# A minibinder against gamma-glutamylcyclotransferase

Target, gamma-glutamylcyclotransferase: MNRERIIKRRVKFSRREHAILEGWRLEFNKVASGKPKEGYANIVREKKGVVEGIIYEIQKTDLKRLDEHEGHLCHYRRMPVRVRLDSGEEVEATTYVAQPWQTSSGLKPSRGYLGHLLEGRDLLPPEYSQWLKRTSTVD

Starting binder: MERERALFYQAFPRNLTREQFEEMAEYFEREIEEAIRNGDEDSYEALGHGLLSLEAIWEVQQEEEEEQ

Predicted starting complex, target first:
């Protein structure tokens, strides 16, 4: 997909809110077939874990179009989850989780990739941001 | 229900400057182009999710600023 096609396929998002996903942990274990030591962001179940994220509202038809045009969830699948808003309210959401056979242990993000994730660290709890900064990179 | 909530766990800043948005978008676009050239569907899909999340943050931020 080139930039023009991604922009022209723009999904309409609204209602941006911070949320946490309890019982999961961020891990860089999604394989990259052309980069055998490198991993992308994924989440795994972890009883005491917390994943920091942002929820948006999106039309279901836009989600279906995104799935069809971004490779049909070949490497990621959608999963229903419950998340907690800053108000304390729990709401249902959907998220993307790597297919189990597309994960591997011992992978590390690149410095560039991790650096771009850390661009939002002023919006994250300090403990979560410091934990992300300690992530080893391949380079 | 026609609408649904989607959670993104690639943590991007809530309030991006135009410079930040353009720099981040350029990074993802370059990596996506490389993935396409290499036939790397794994990287293409993961990086695509990142770019879409970035574009969503920017779009919502622009709409919020217009409403104020």

The binder lays a strand between target segments I54–I58 and T94–Y96. The following loop and first helix meet target Y113–L124, while the second helix meets Y40, H75 and Y76. Every structure and binding outcome here is computed, not measured.

Each candidate is compared with the reference, the best design so far. Swaps name binder residues; the residues they contact belong to the target.

## The binder's strand

Q: L7 sits against target L21, I55, V83 and T95. What does L7K do?

A: It is predicted to weaken binding, and no reliable pose emerges. Burying a charge among these largely nonpolar residues is probably costly.

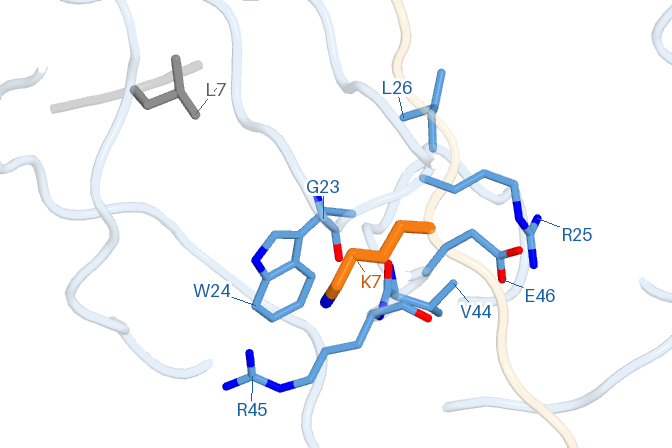
L7K overlaid on the earlier pose near target W24, R25 and L26, with the old side chain gray, the new orange and target residues blue. Dashes in these pictures mark polar contacts in a single prediction; the text follows the consensus of the predictions, so the two can differ.

Q: What about L7A, a small nonpolar residue in the same pocket?

A: The predicted effect is negative, again without a dependable placement. Together, the two swaps suggest that the pocket needs both bulk and hydrophobicity.

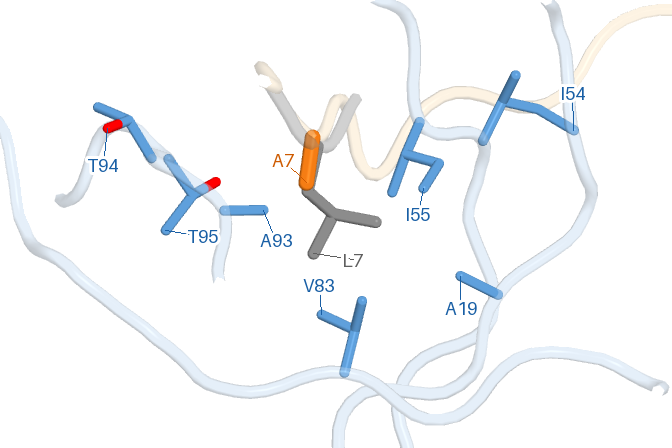
L7A with target I55, V83 and T95.

Q: F8 rests on target F13 and Y56, and second-helix E45 hydrogen-bonds to H75. How does L7A/F8L/E45G fare?

A: It is predicted to diminish binding, and the complex is uncertain. L7A does this alone, so the other swaps cannot be judged.

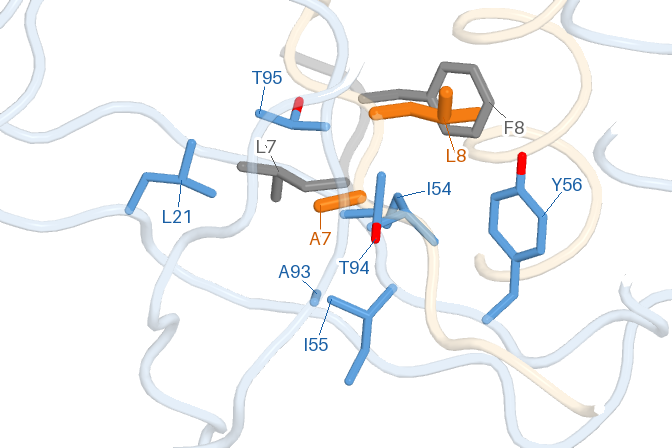
L7A and F8L with target L21, I55 and Y56.

## The second helix, loop and strand

Q: D42 forms a salt bridge with target K30 and hydrogen bonds with S33 and H75. What follows from D42E?

A: This is predicted to strengthen binding and becomes the reference. E42 gives up the salt bridge and the H75 hydrogen bond, but keeps its bond to the S33 backbone and adds one to Q102. The longer reach may suit this polar patch.

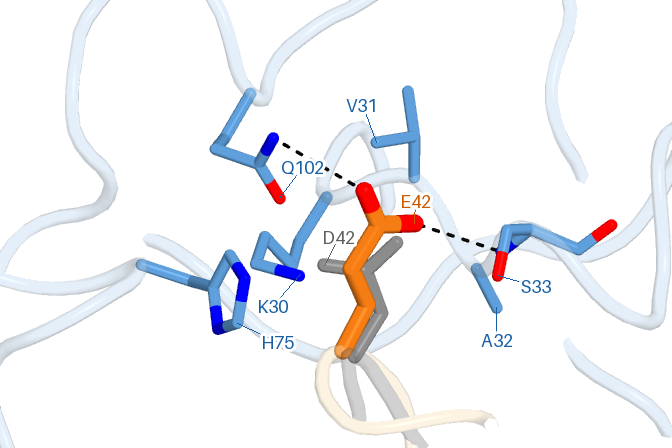
D42E with target K30, S33, H75 and Q102.

Q: Loop residue R14 touches target R16 and L123, E45 bonds to H75, and E64 pairs with R16. What does R14H/E45N/E64Y do?

A: The predicted effect is negative, with no trustworthy pose. Lost polar contacts could be responsible, but no single swap can be blamed.

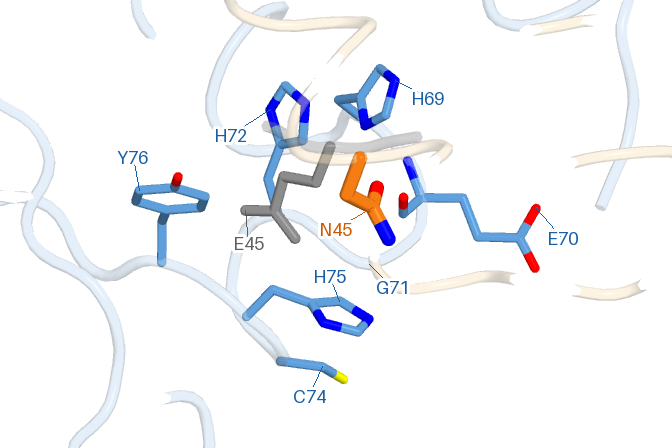
E45N with target H72, H75 and Y76.

Q: Strand residue R5 lies on target I55, V91 and A93; I32 has no steady partner; V60 touches F13, S14 and R16. What about R5L/I32N/V60Y?

A: The trio is predicted to weaken binding, leaving the placement unresolved. Tyrosine might crowd V60's site, though the swaps are not separated.

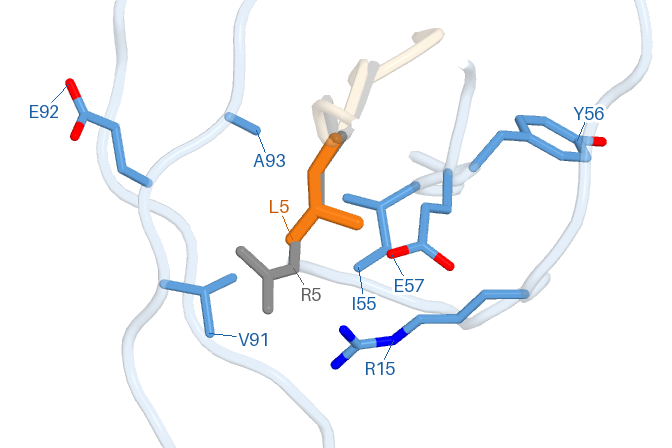
R5L with target I55, V91 and A93.

Q: H49, in the second helix, leans on target Y76 and Y96. Does H49M matter?

A: Predicted binding is essentially unchanged, so H49 stays. Methionine keeps both tyrosines and adds L73, suggesting that packing here does not require a ring.

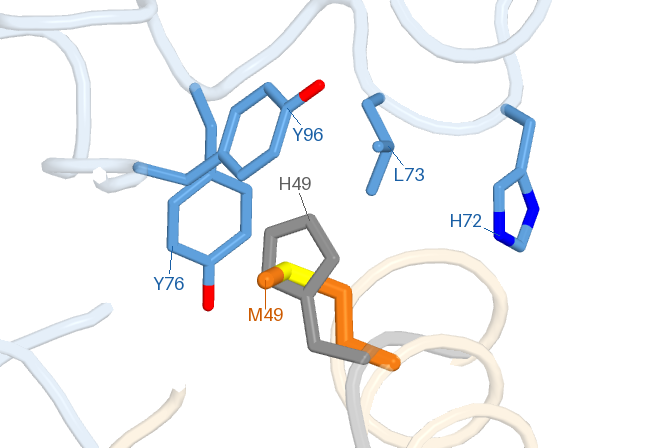
H49M with target L73, Y76 and Y96.

Q: Back in the pocket by target L21 and I55, how does L7Q fare?

A: It is predicted to diminish binding sharply, and no credible pose is found. Glutamine is near leucine's size, so its polarity is the likely problem.

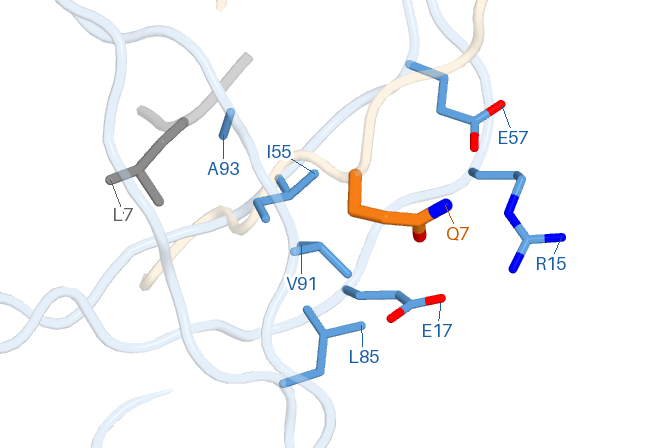
L7Q overlaid on the earlier pose near target I55, V91 and A93.

## Around target Y113, H116 and Y56

Q: Loop residue Q10 touches target L117, first-helix M24 touches H116 and E119, and second-helix I57 touches Y56. What does Q10F/M24R/I57T do?

A: It is predicted to boost binding greatly, and all three swaps enter the reference. F10 spreads across Y113, H116 and L117, R24 adds a salt bridge with E119, and T57 hydrogen-bonds to Y56. Each looks chemically well matched, but their shares are unknown.

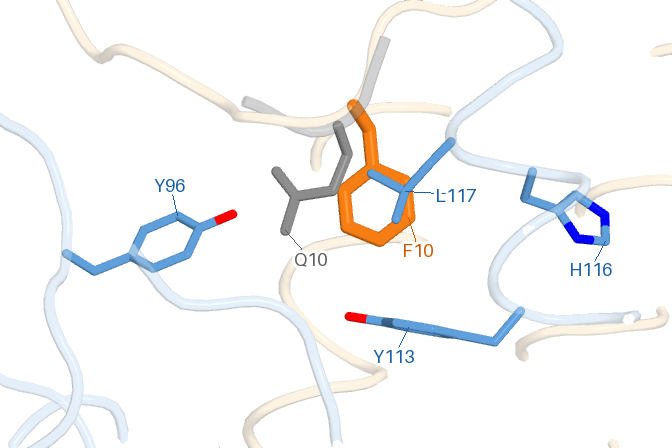
Q10F with target Y113, H116 and L117.

Q: A6 pairs with the backbone of target Y56. Y27 contacts G112, Y113 and H116, bonding to the Y113 backbone, and L47 rests on Y40. What about A6V/Y27F/L47H?

A: The predicted effect is strongly negative. V6 gains I58 and L66, but F27 retains only H116, and H47 merely grazes Y40 and Y113. Looser helix packing may outweigh the strand's gain.

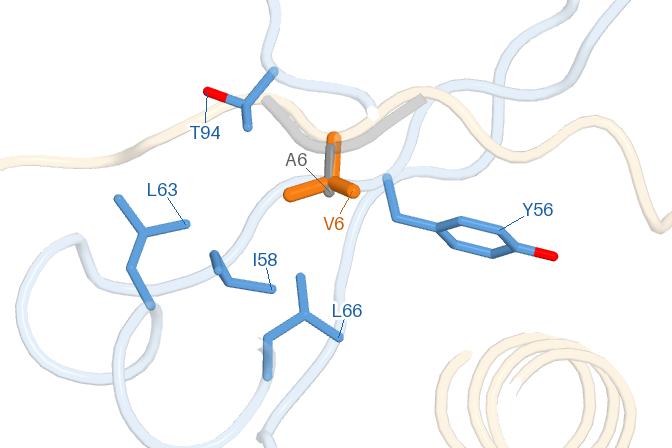
A6V with target Y56, I58 and L66.

Q: And Y27F alone, which removes the hydroxyl beside target Y113?

A: It is predicted to weaken binding, though less than the triple swap. The ring keeps its packing partners but loses the bond to the Y113 backbone, which probably explains the cost.

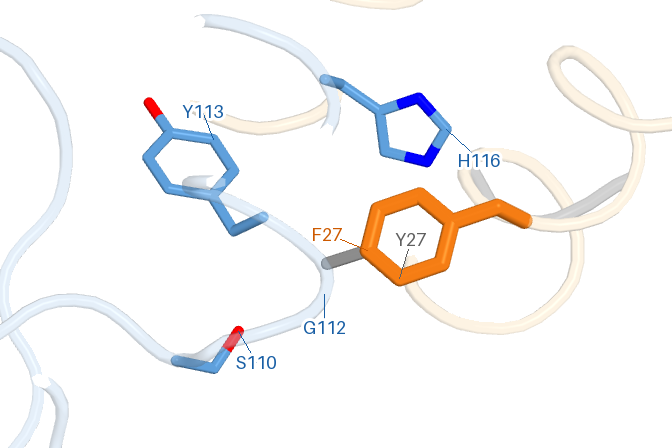
Y27F with target G112, Y113 and H116.

Q: A11 nestles against target I54 and L124, L47 against Y40, and A56 against F13 and Y56. What follows from A11N/L47H/A56G?

A: The combination is predicted to diminish binding. The binder shifts: N11 bonds to E52, H47 moves to Y113, and G56 makes only a backbone hydrogen bond to Y56. These new contacts apparently fail to replace the nonpolar packing.

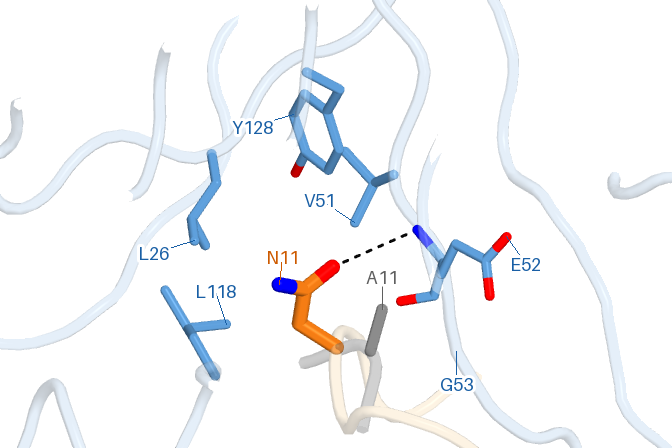
A11N, with the old binder overlaid on the new pose, near target V51, E52 and G53.

## The two helices and adjoining loops

Q: E45 lies along target G71, H72, H75 and Y76, hydrogen-bonding to the last two. What does E45T do?

A: The predicted effect is negative. T45 only touches H75, and is probably too short to make glutamate's hydrogen bonds.

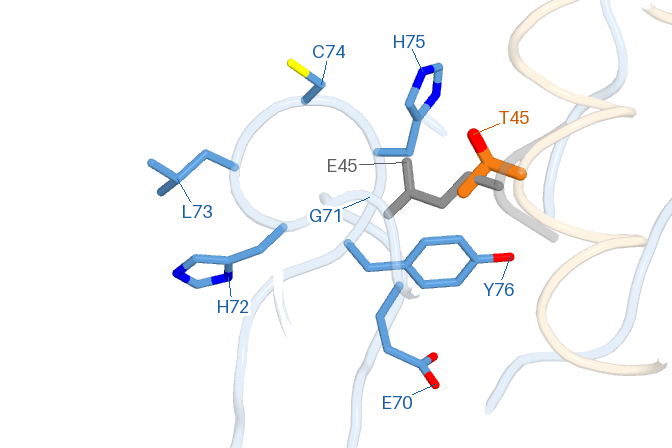
E45T with target H72, H75 and Y76.

Q: First-helix E33 has no lasting target contact. How does E33I fare?

A: It is predicted to weaken binding markedly. I33 also lacks a partner, yet the pose moves and the strand's backbone pairing changes. Local contacts do not explain this.

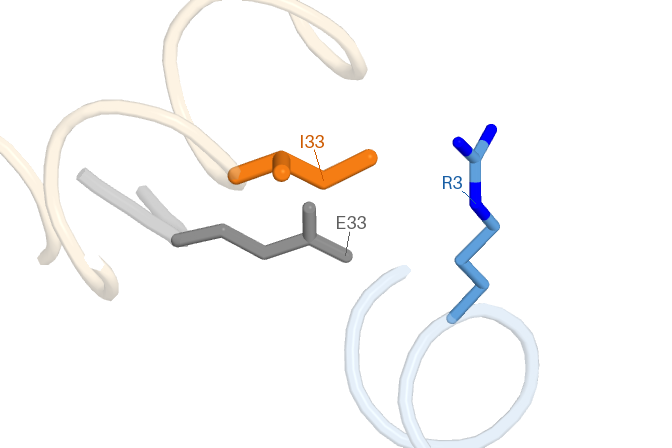
E33I with target R3.

Q: D40, in the loop between the helices, hydrogen-bonds to target S33. What about D40M?

A: Predicted binding falls steeply. M40 finds no steady partner, the binder shifts, and Y9 loses target A41 and N42. Aspartate may both anchor this loop and stabilize the start of the second helix.

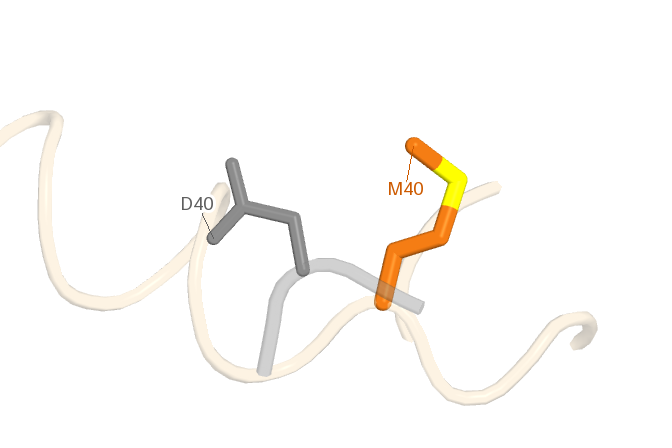
D40M, with the old binder overlaid on the new pose and no target residue close enough to draw.

Q: Second-helix A46 sits against target Y40 and Y76. What does A46H do?

A: The predicted effect is strongly negative. H46 adds packing with A41 and Y113 and hydrogen bonds to Y76 and Y113, while binder F8 and F12 lose contacts elsewhere. The larger ring may wedge the interface out of alignment.

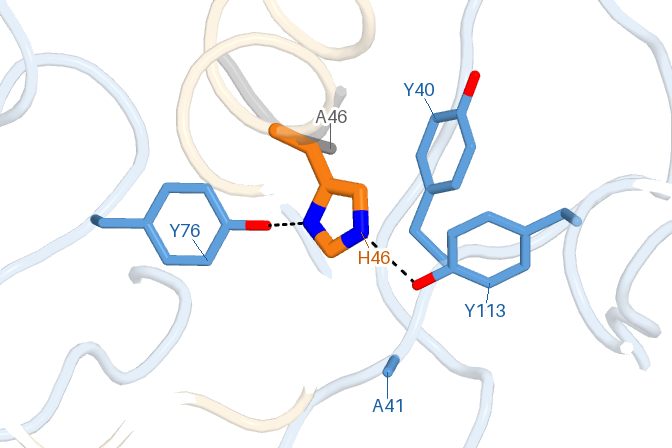
A46H with target Y40, Y76 and Y113.

Q: Y27 spans target G112, Y113 and H116. What happens with Y27H?

A: It is predicted to diminish binding. H27 touches and hydrogen-bonds to H116 but loses G112 and Y113. Like phenylalanine, it misses the Y113 backbone bond, suggesting that tyrosine's far-reaching hydroxyl matters.

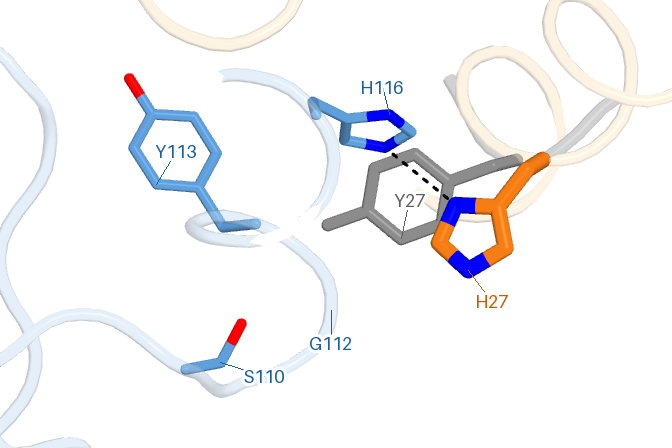
Y27H with target G112, Y113 and H116.

Q: F10 covers target Y113, H116 and L117. How does F10V fare?

A: It is predicted to weaken binding severely, with no convincing pose. Valine is probably too small to cover this patch. The result supports a role for F10 in the reference, without dividing up the earlier triple swap's gain.

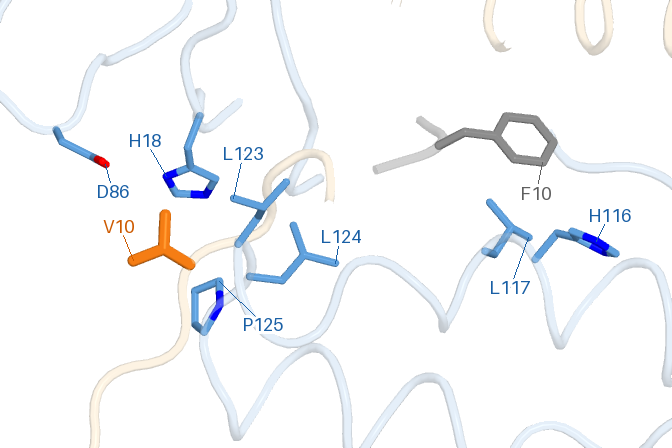
F10V overlaid on the earlier pose near target H116, L117 and L123.

## What this target wants

The best design carries Q10F/M24R/D42E/I57T and is predicted to bind far more strongly than the start.

Final binder: MERERALFYFAFPRNLTREQFEERAEYFEREIEEAIRNGDEESYEALGHGLLSLEATWEVQQEEEEEQ

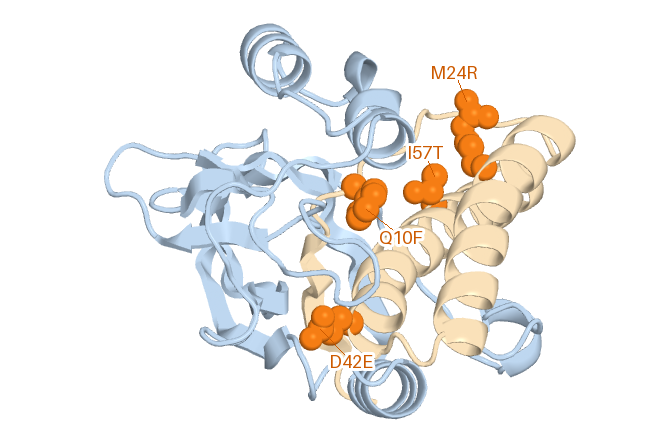
The final complex, with the target pale blue, the binder pale orange and side chains that differ from the start as orange spheres.

The predictions favor a backbone-paired strand with leucine at binder position 7, filling the pocket by target L21 and I55. Against the target's Y113–L117 surface, they favor phenylalanine at 10 and tyrosine at 27, hydroxyl included. R24 opposite target E119 and T57 beside target Y56 fit well, although their benefit is seen only together with F10.

Along the target's polar loops, the predictions favor aspartate at 40 for S33, and glutamates at 42 and 45 to reach Q102 and H75. Position 46 seems to need a small side chain, while 49 accepts histidine or methionine.

They disfavor small or polar residues at 7, valine at 10, a shorter side chain at 45 and added bulk at 46. Extra contacts do not guarantee a predicted gain, and even a residue without steady target contact, such as binder E33, can be costly to replace.